The target is a DUF2249 domain-containing protein from Burkholderiales.

Target sequence: MKQTVPSIQLDLRMLAPRERHPLIFSAFGELDIGQRLELISDHDPHLLRSHFQIERPGQFAWDDVERGPHTWRVAITKVAAAADTIASAGYCCGGGCGGGA

Starting binder: SPRLVYKLNLKDGYSLLAFYDRKTRTLFIEIRSKDGNITLRYQKVVSKSEIKENIERFYRRAAPFFGAFNPDIKVELLN

The predicted pose of the binder on its target:
């Protein structure tokens, strides 16, 4: 089955390490719901997955397209918008939700 | 086939290139390193009237990571 063409493809191997995390998250922010960011890396991006779980809970799906040992390719699909949704934060209207609960 | 509609030199040999394919109505925007390798590729289906706005938006979000930033950029498309 053919893979969906990603809306953004980012080759991390060409990017300075300090620029990777900010650009990845900026690129994810550009996606519409249902769109994919594909990352190409020379190592297992398991720490990046952990950062997505912390920073974008409930907003993404992570698919390992290729799992090394030479090249890792991951597709990160935006599946929901930021925490504006009532379902993700209990009762909340337009941000300004009280408490970190 | 996509036609080049915009090019801008950034810092450290990076360049921003934008292509538009009228058949598929798809805008492609690429950041290329000085070696010609594509570091970042973006694509989106847009009408011709939306091309400038999408290039400007992409520039504002991406260009700072490549050492160049003009927040007041005005895109003038190639022929």
């Amino acid at each position: 089955m053919k893979q969906t063409v990603p809306s953004i493809q980012l080759d991390l191997r060409m990017l300075a390490p300090r620029e990777r995390h900010p650009l990845i998250f900026s690129a994810f922010g550009e996606l519409d719901i249902g769109q994919r960011l594909e990352l190409i890396s020379d190592h297992d991006p398991h720490l990046l997955r952990s950062h997505f779980q912390i920073e974008r809970p409930g907003q993404f799906a992570w698919d390992d397209v290729e799992r090394g040992p030479h090249t890792w390719r991951v597709a990160i699909t935006k599946v929901a918008a930021a925490a504006d949704t009532i379902a993700s934060a209990g009762y909340c209207c337009g941000g300004g939700c009280g408490g970190g609960a | 086939s996509p036609r080049l509609v915009y090019k801008l030199n950034l810092k450290d040999g990076y360049s921003l290139l934008a292509f538009y394919d009228r058949k598929t109505r798809t805008l492609f925007i690429e950041i290329r390193s000085k070696d010609g390798n594509i570091t970042l590729r973006y694509q989106k289906v847009v009408s011709k009237s939306e091309i400038k706005e999408n290039i400007e938006r992409f520039y504002r979000r991406a260009a700072p990571f490549f050492g160049a930033f003009n927040p007041d950029i005005k895109v003038e498309l190639l022929n």

All structures here are computed, so read every effect on binding as a prediction, not a measurement.

## Trial 1

Bearing T39V+Y42S, the binder is predicted to bind much more strongly. Both positions lie on its fourth strand. V39 keeps the backbone hydrogen bond to target D11 and the packing against M14, and also reaches target L15, a plausible benefit of replacing a hydroxyl with a methyl. S42 gives up most of the tyrosine's contact with target I8. Neither mutation is isolated, and the pair becomes the template, the best design so far.

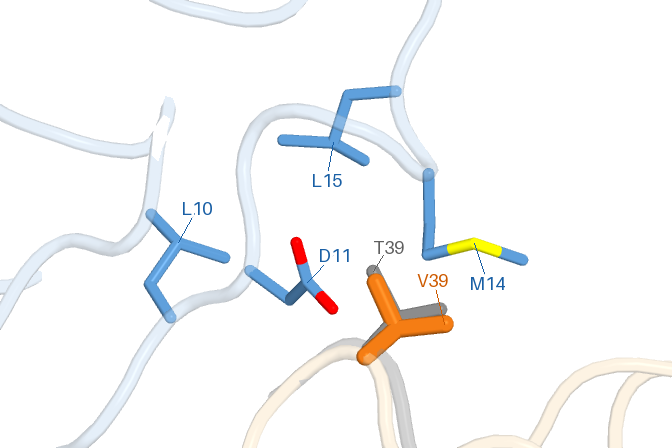
T39V near target L10, D11, M14 and L15, with the old side chain gray, the new one orange and target residues blue. Each close-up shows one of several predicted models, with close polar atoms joined by dashes; only those that persist from model to model count as bonds in the text.

## Trial 2

The model suggests that A62F leaves affinity far higher than before. On the binder's helix, alanine makes no lasting contact, whereas phenylalanine lies against target L23, S26, A27 and E30. The ring probably fills empty space between the two helices. F62 joins the template.

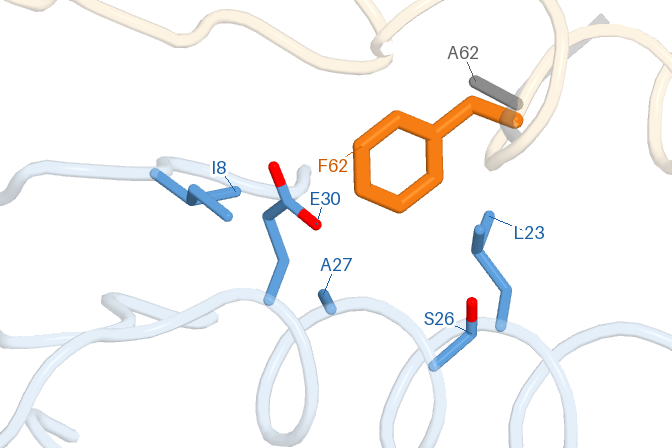
A62F with target I8, L23, S26, A27 and E30.

## Trial 3

Against the target, Y14F+L40V+S42D is predicted to perform far worse than the template. Binder residue 14 still only grazes target M14, and V40 still meets target L10. D42 touches target I8 but puts a negative charge near E30, which binder F62 stops contacting. Repulsion or the shorter side chain at 40 could contribute.

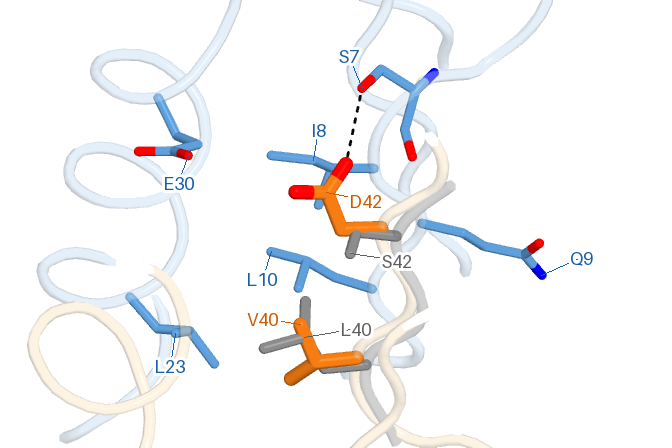
L40V+S42D with target I8, L10 and E30.

## Trial 4

With S42E, the binder is expected to bind about as strongly as before. Glutamate rests against target I8, which serine hardly reaches, but also approaches the like charge of target E30. The effects may cancel, and an acid at 42 is evidently not always costly. The template keeps S42.

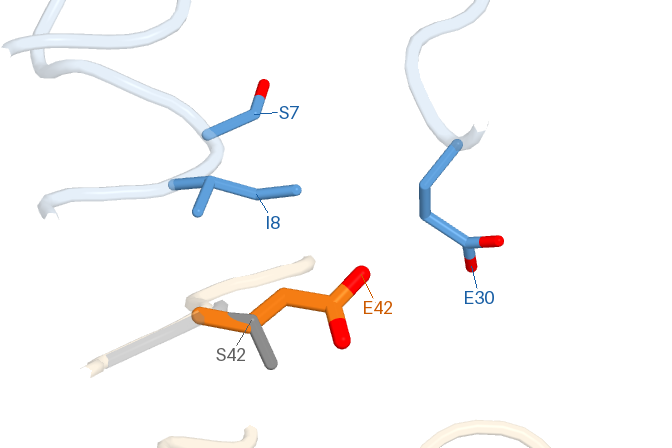
S42E beside target S7, I8 and E30.

## Trial 5

The model suggests that R57H+R61Y+F66L leaves affinity far lower. Both helix arginines lose their salt bridges to target E30, although H57 hydrogen-bonds to it and Y61 bonds to the backbone of target S26. L66 only skims target L15 and L23, where phenylalanine packs well. Lost charge pairing and lost hydrophobic contact are both plausible causes.

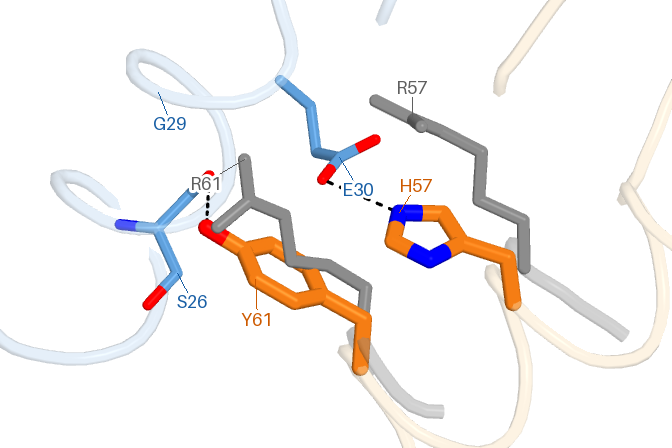
R57H+R61Y with target S26, G29 and E30.

## Trial 6

The R41K+F65L variant performs worse than the template in the prediction. K41 preserves the strand's backbone hydrogen bond to target Q9. On the helix, L65 retains target P22 and L23 but loses the ring's contact with S26, which makes it the likelier cause.

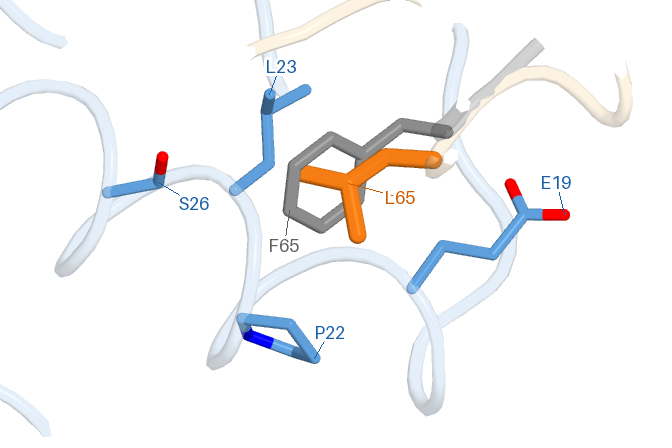
F65L with target E19, P22, L23 and S26.

## Trial 7

Carrying N37I+R41T+F62V, the binder is predicted to bind much less strongly. Loop residue 37 still leans on target M14, and T41 still pairs with target Q9. V62, however, trades the ring's broad contact for a light touch on target L23. That fits the value of F62 in trial 2, though the other mutations may contribute.

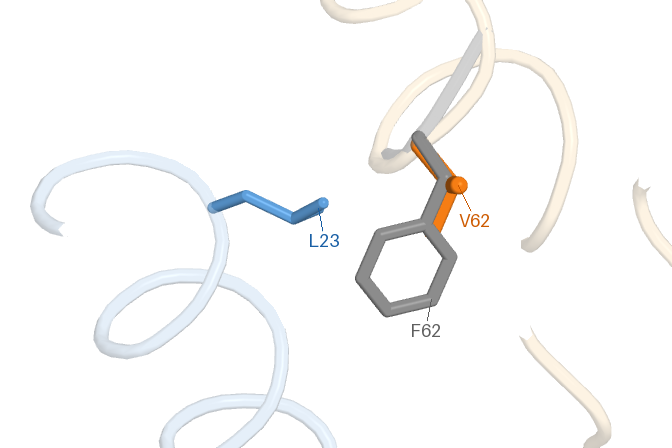
F62V near target L23, with the old binder laid onto the new pose.

## Trial 8

R41E+F65D leaves modelled affinity far lower than before. The backbone bond from 41 to target Q9 survives the charge reversal. D65 holds only target L23, losing P22 and S26, and binder F66 loses target L15. A short, charged side chain probably suits this largely nonpolar patch poorly.

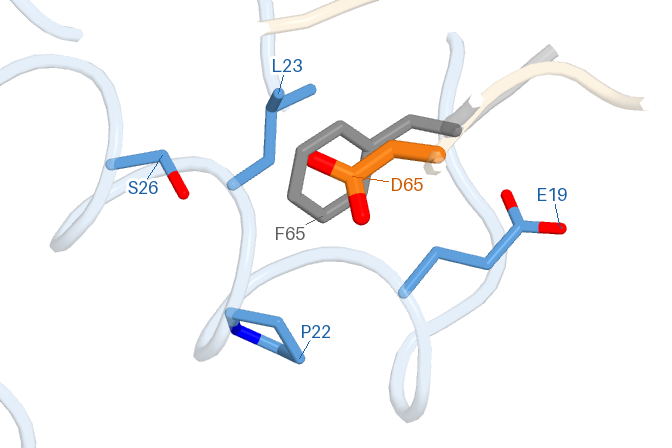
F65D with target E19, P22, L23 and S26.

## Trial 9

Against the target, Y14N is computed to perform on par with the template. The tyrosine, on the binder's second strand, merely brushes target M14, and asparagine makes no consistent contact, so there seems little to lose. The template keeps Y14.

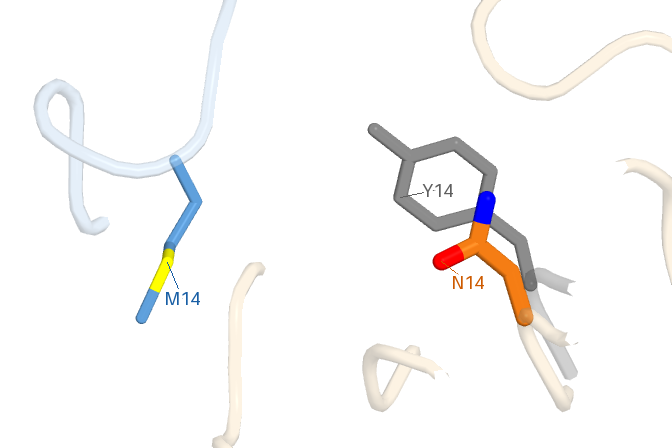
Binder Y14N near target M14.

## Trial 10

Bearing Y14A+I38V+F66G, the binder is expected to bind far more weakly. Binder positions 14 and 38 have only marginal contacts to begin with, to target M14 and D11 respectively. G66 loses target L15 and L23, while binder F62 lets go of E30 and F65 of S26. F66G is the main suspect, since glycine removes the ring and tends to destabilize helices.

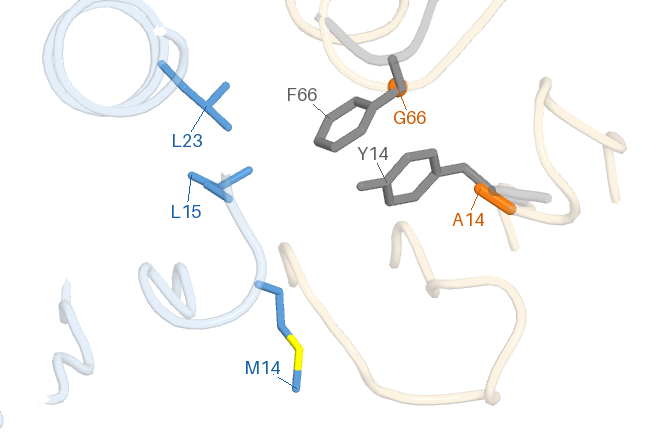
Y14A+F66G with target M14, L15 and L23.

## Trial 11

The model suggests that F62R+F65D leaves affinity much lower. R62 keeps target L23, hydrogen-bonds to S26 and forms a salt bridge with E30, but binder R57 loses its own bridge to that residue. D65 scarcely reaches target L23. The new polar bonds apparently cannot make up for the packing of the rings.

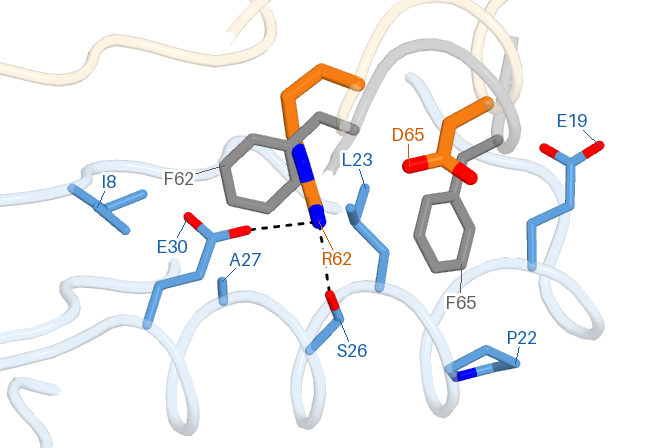
F62R+F65D with target P22, L23, S26 and E30.

## Trial 12

The R41K+F66W variant is predicted to perform about as well as the template, which stays unchanged. K41 maintains the backbone bond to target Q9, and W66 sits against target L23, though no longer L15. Both seem tolerated, which further implicates F65L in trial 6.

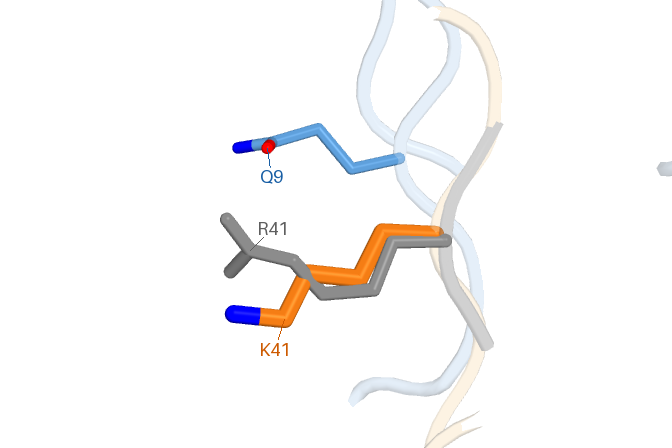
R41K opposite target Q9.

## Trial 13

With S42F, the binder's computed binding strength is essentially unchanged. The ring settles against target I8, where serine makes only glancing contact, so extra packing here does not seem sufficient for a gain. The mutation is not carried forward.

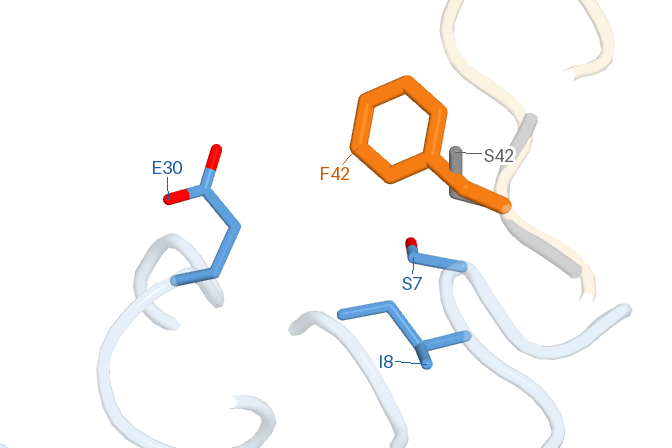
S42F beside target S7, I8 and E30.

## Trial 14

F66V leaves predicted affinity far lower than before. Valine holds neither target L15 nor L23, both of which phenylalanine contacts. This mutation isolates position 66 and suggests that being hydrophobic is not enough: the side chain also needs reach.

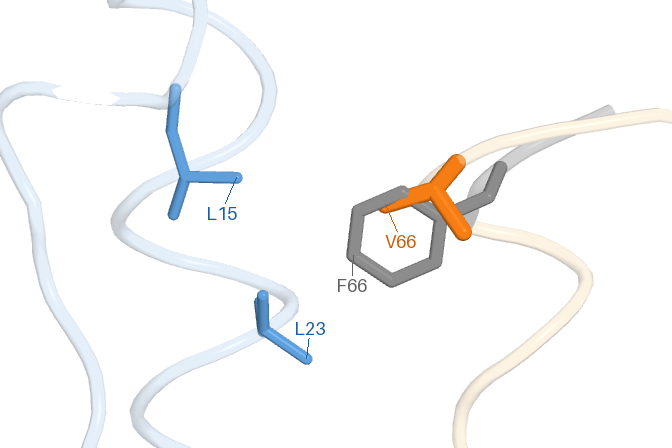
F66V with target L15 and L23.

## Trial 15

Against the target, S42L+Q43T+F66W is predicted to perform better than the template, and replaces it. L42 gains packing against target I8, T43 keeps the backbone bond to target S7, and W66 retains target L23 without L15. Threonine's preference for strands may help, but the contacts do not clearly explain the gain, and no single mutation can take the credit.

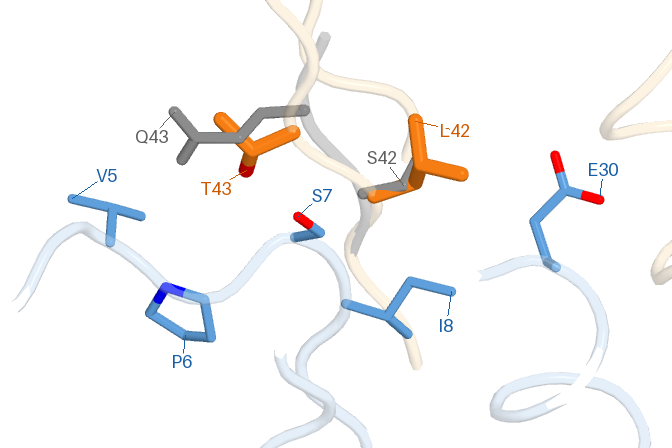
S42L+Q43T with target V5, P6, S7, I8 and E30.

## Trial 16

Bearing L42Q, the binder is modelled to bind with about the same strength. Glutamine preserves the contact with target I8 and adds a hydrogen bond to target E30, again suggesting a permissive position. The template keeps L42.

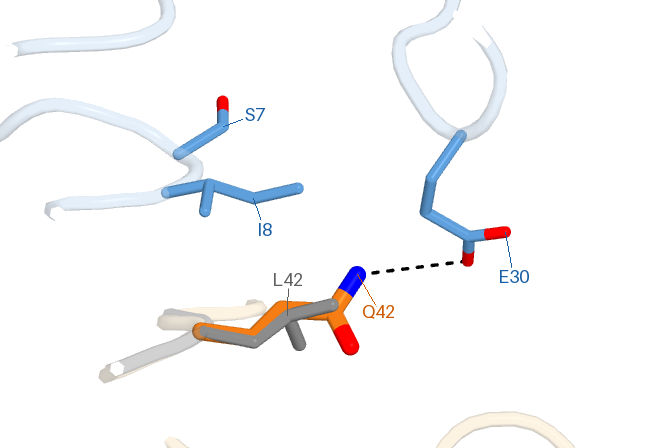
L42Q beside target S7, I8 and E30.

## Trial 17

The model suggests that R41F+L42S+F65Y leaves affinity far lower. The strand pairing slips by one residue: target D11, Q9 and S7 now bond to the backbone of binder I38, L40 and S42. F41 meets target I8 instead of pairing with Q9, and binder N37 and V39 lose target M14. Y65 keeps target P22 and L23 but loses S26. The shifted register may account for much of the loss, though its cause is not isolated.

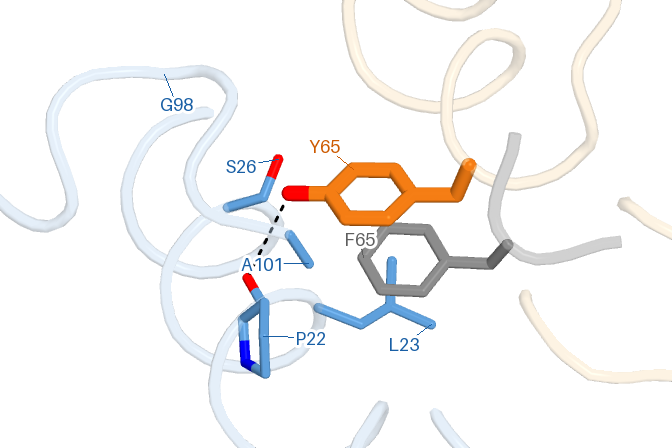
F65Y with target P22, L23, S26, G98 and A101.

## The best design and what the target favors

The best design is the trial 15 variant, T39V+Y42L+Q43T+A62F+F66W relative to the start. It is predicted to bind far better than the starting binder, with a confidently modelled interface.

Final sequence: SPRLVYKLNLKDGYSLLAFYDRKTRTLFIEIRSKDGNIVLRLTKVVSKSEIKENIERFYRRFAPFWGAFNPDIKVELLN

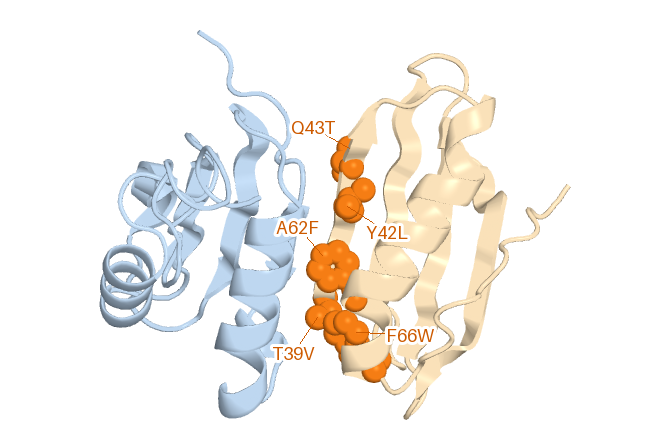
The final complex, with the target pale blue, the binder pale orange and side chains that differ from the start as orange spheres.

The predictions favor a binder strand whose positions 39, 41 and 43 pair through the backbone with target D11, Q9 and S7. Nonpolar side chains accompany that pairing, with V39 against target M14 and L40 against target L10. Binder position 42 accepts varied chemistry, and position 14 appears to matter little.

On the binder's helix, they favor large aromatics around target L23: phenylalanine at 62 and 65, and phenylalanine or tryptophan at 66. Single mutations support this at 62 and 66. The case for F65, and for keeping R57 and R61 opposite target E30, rests on combined mutations. The models argue against shrinking those rings, replacing them with charged residues, giving up the salt bridges or shifting the strand's register.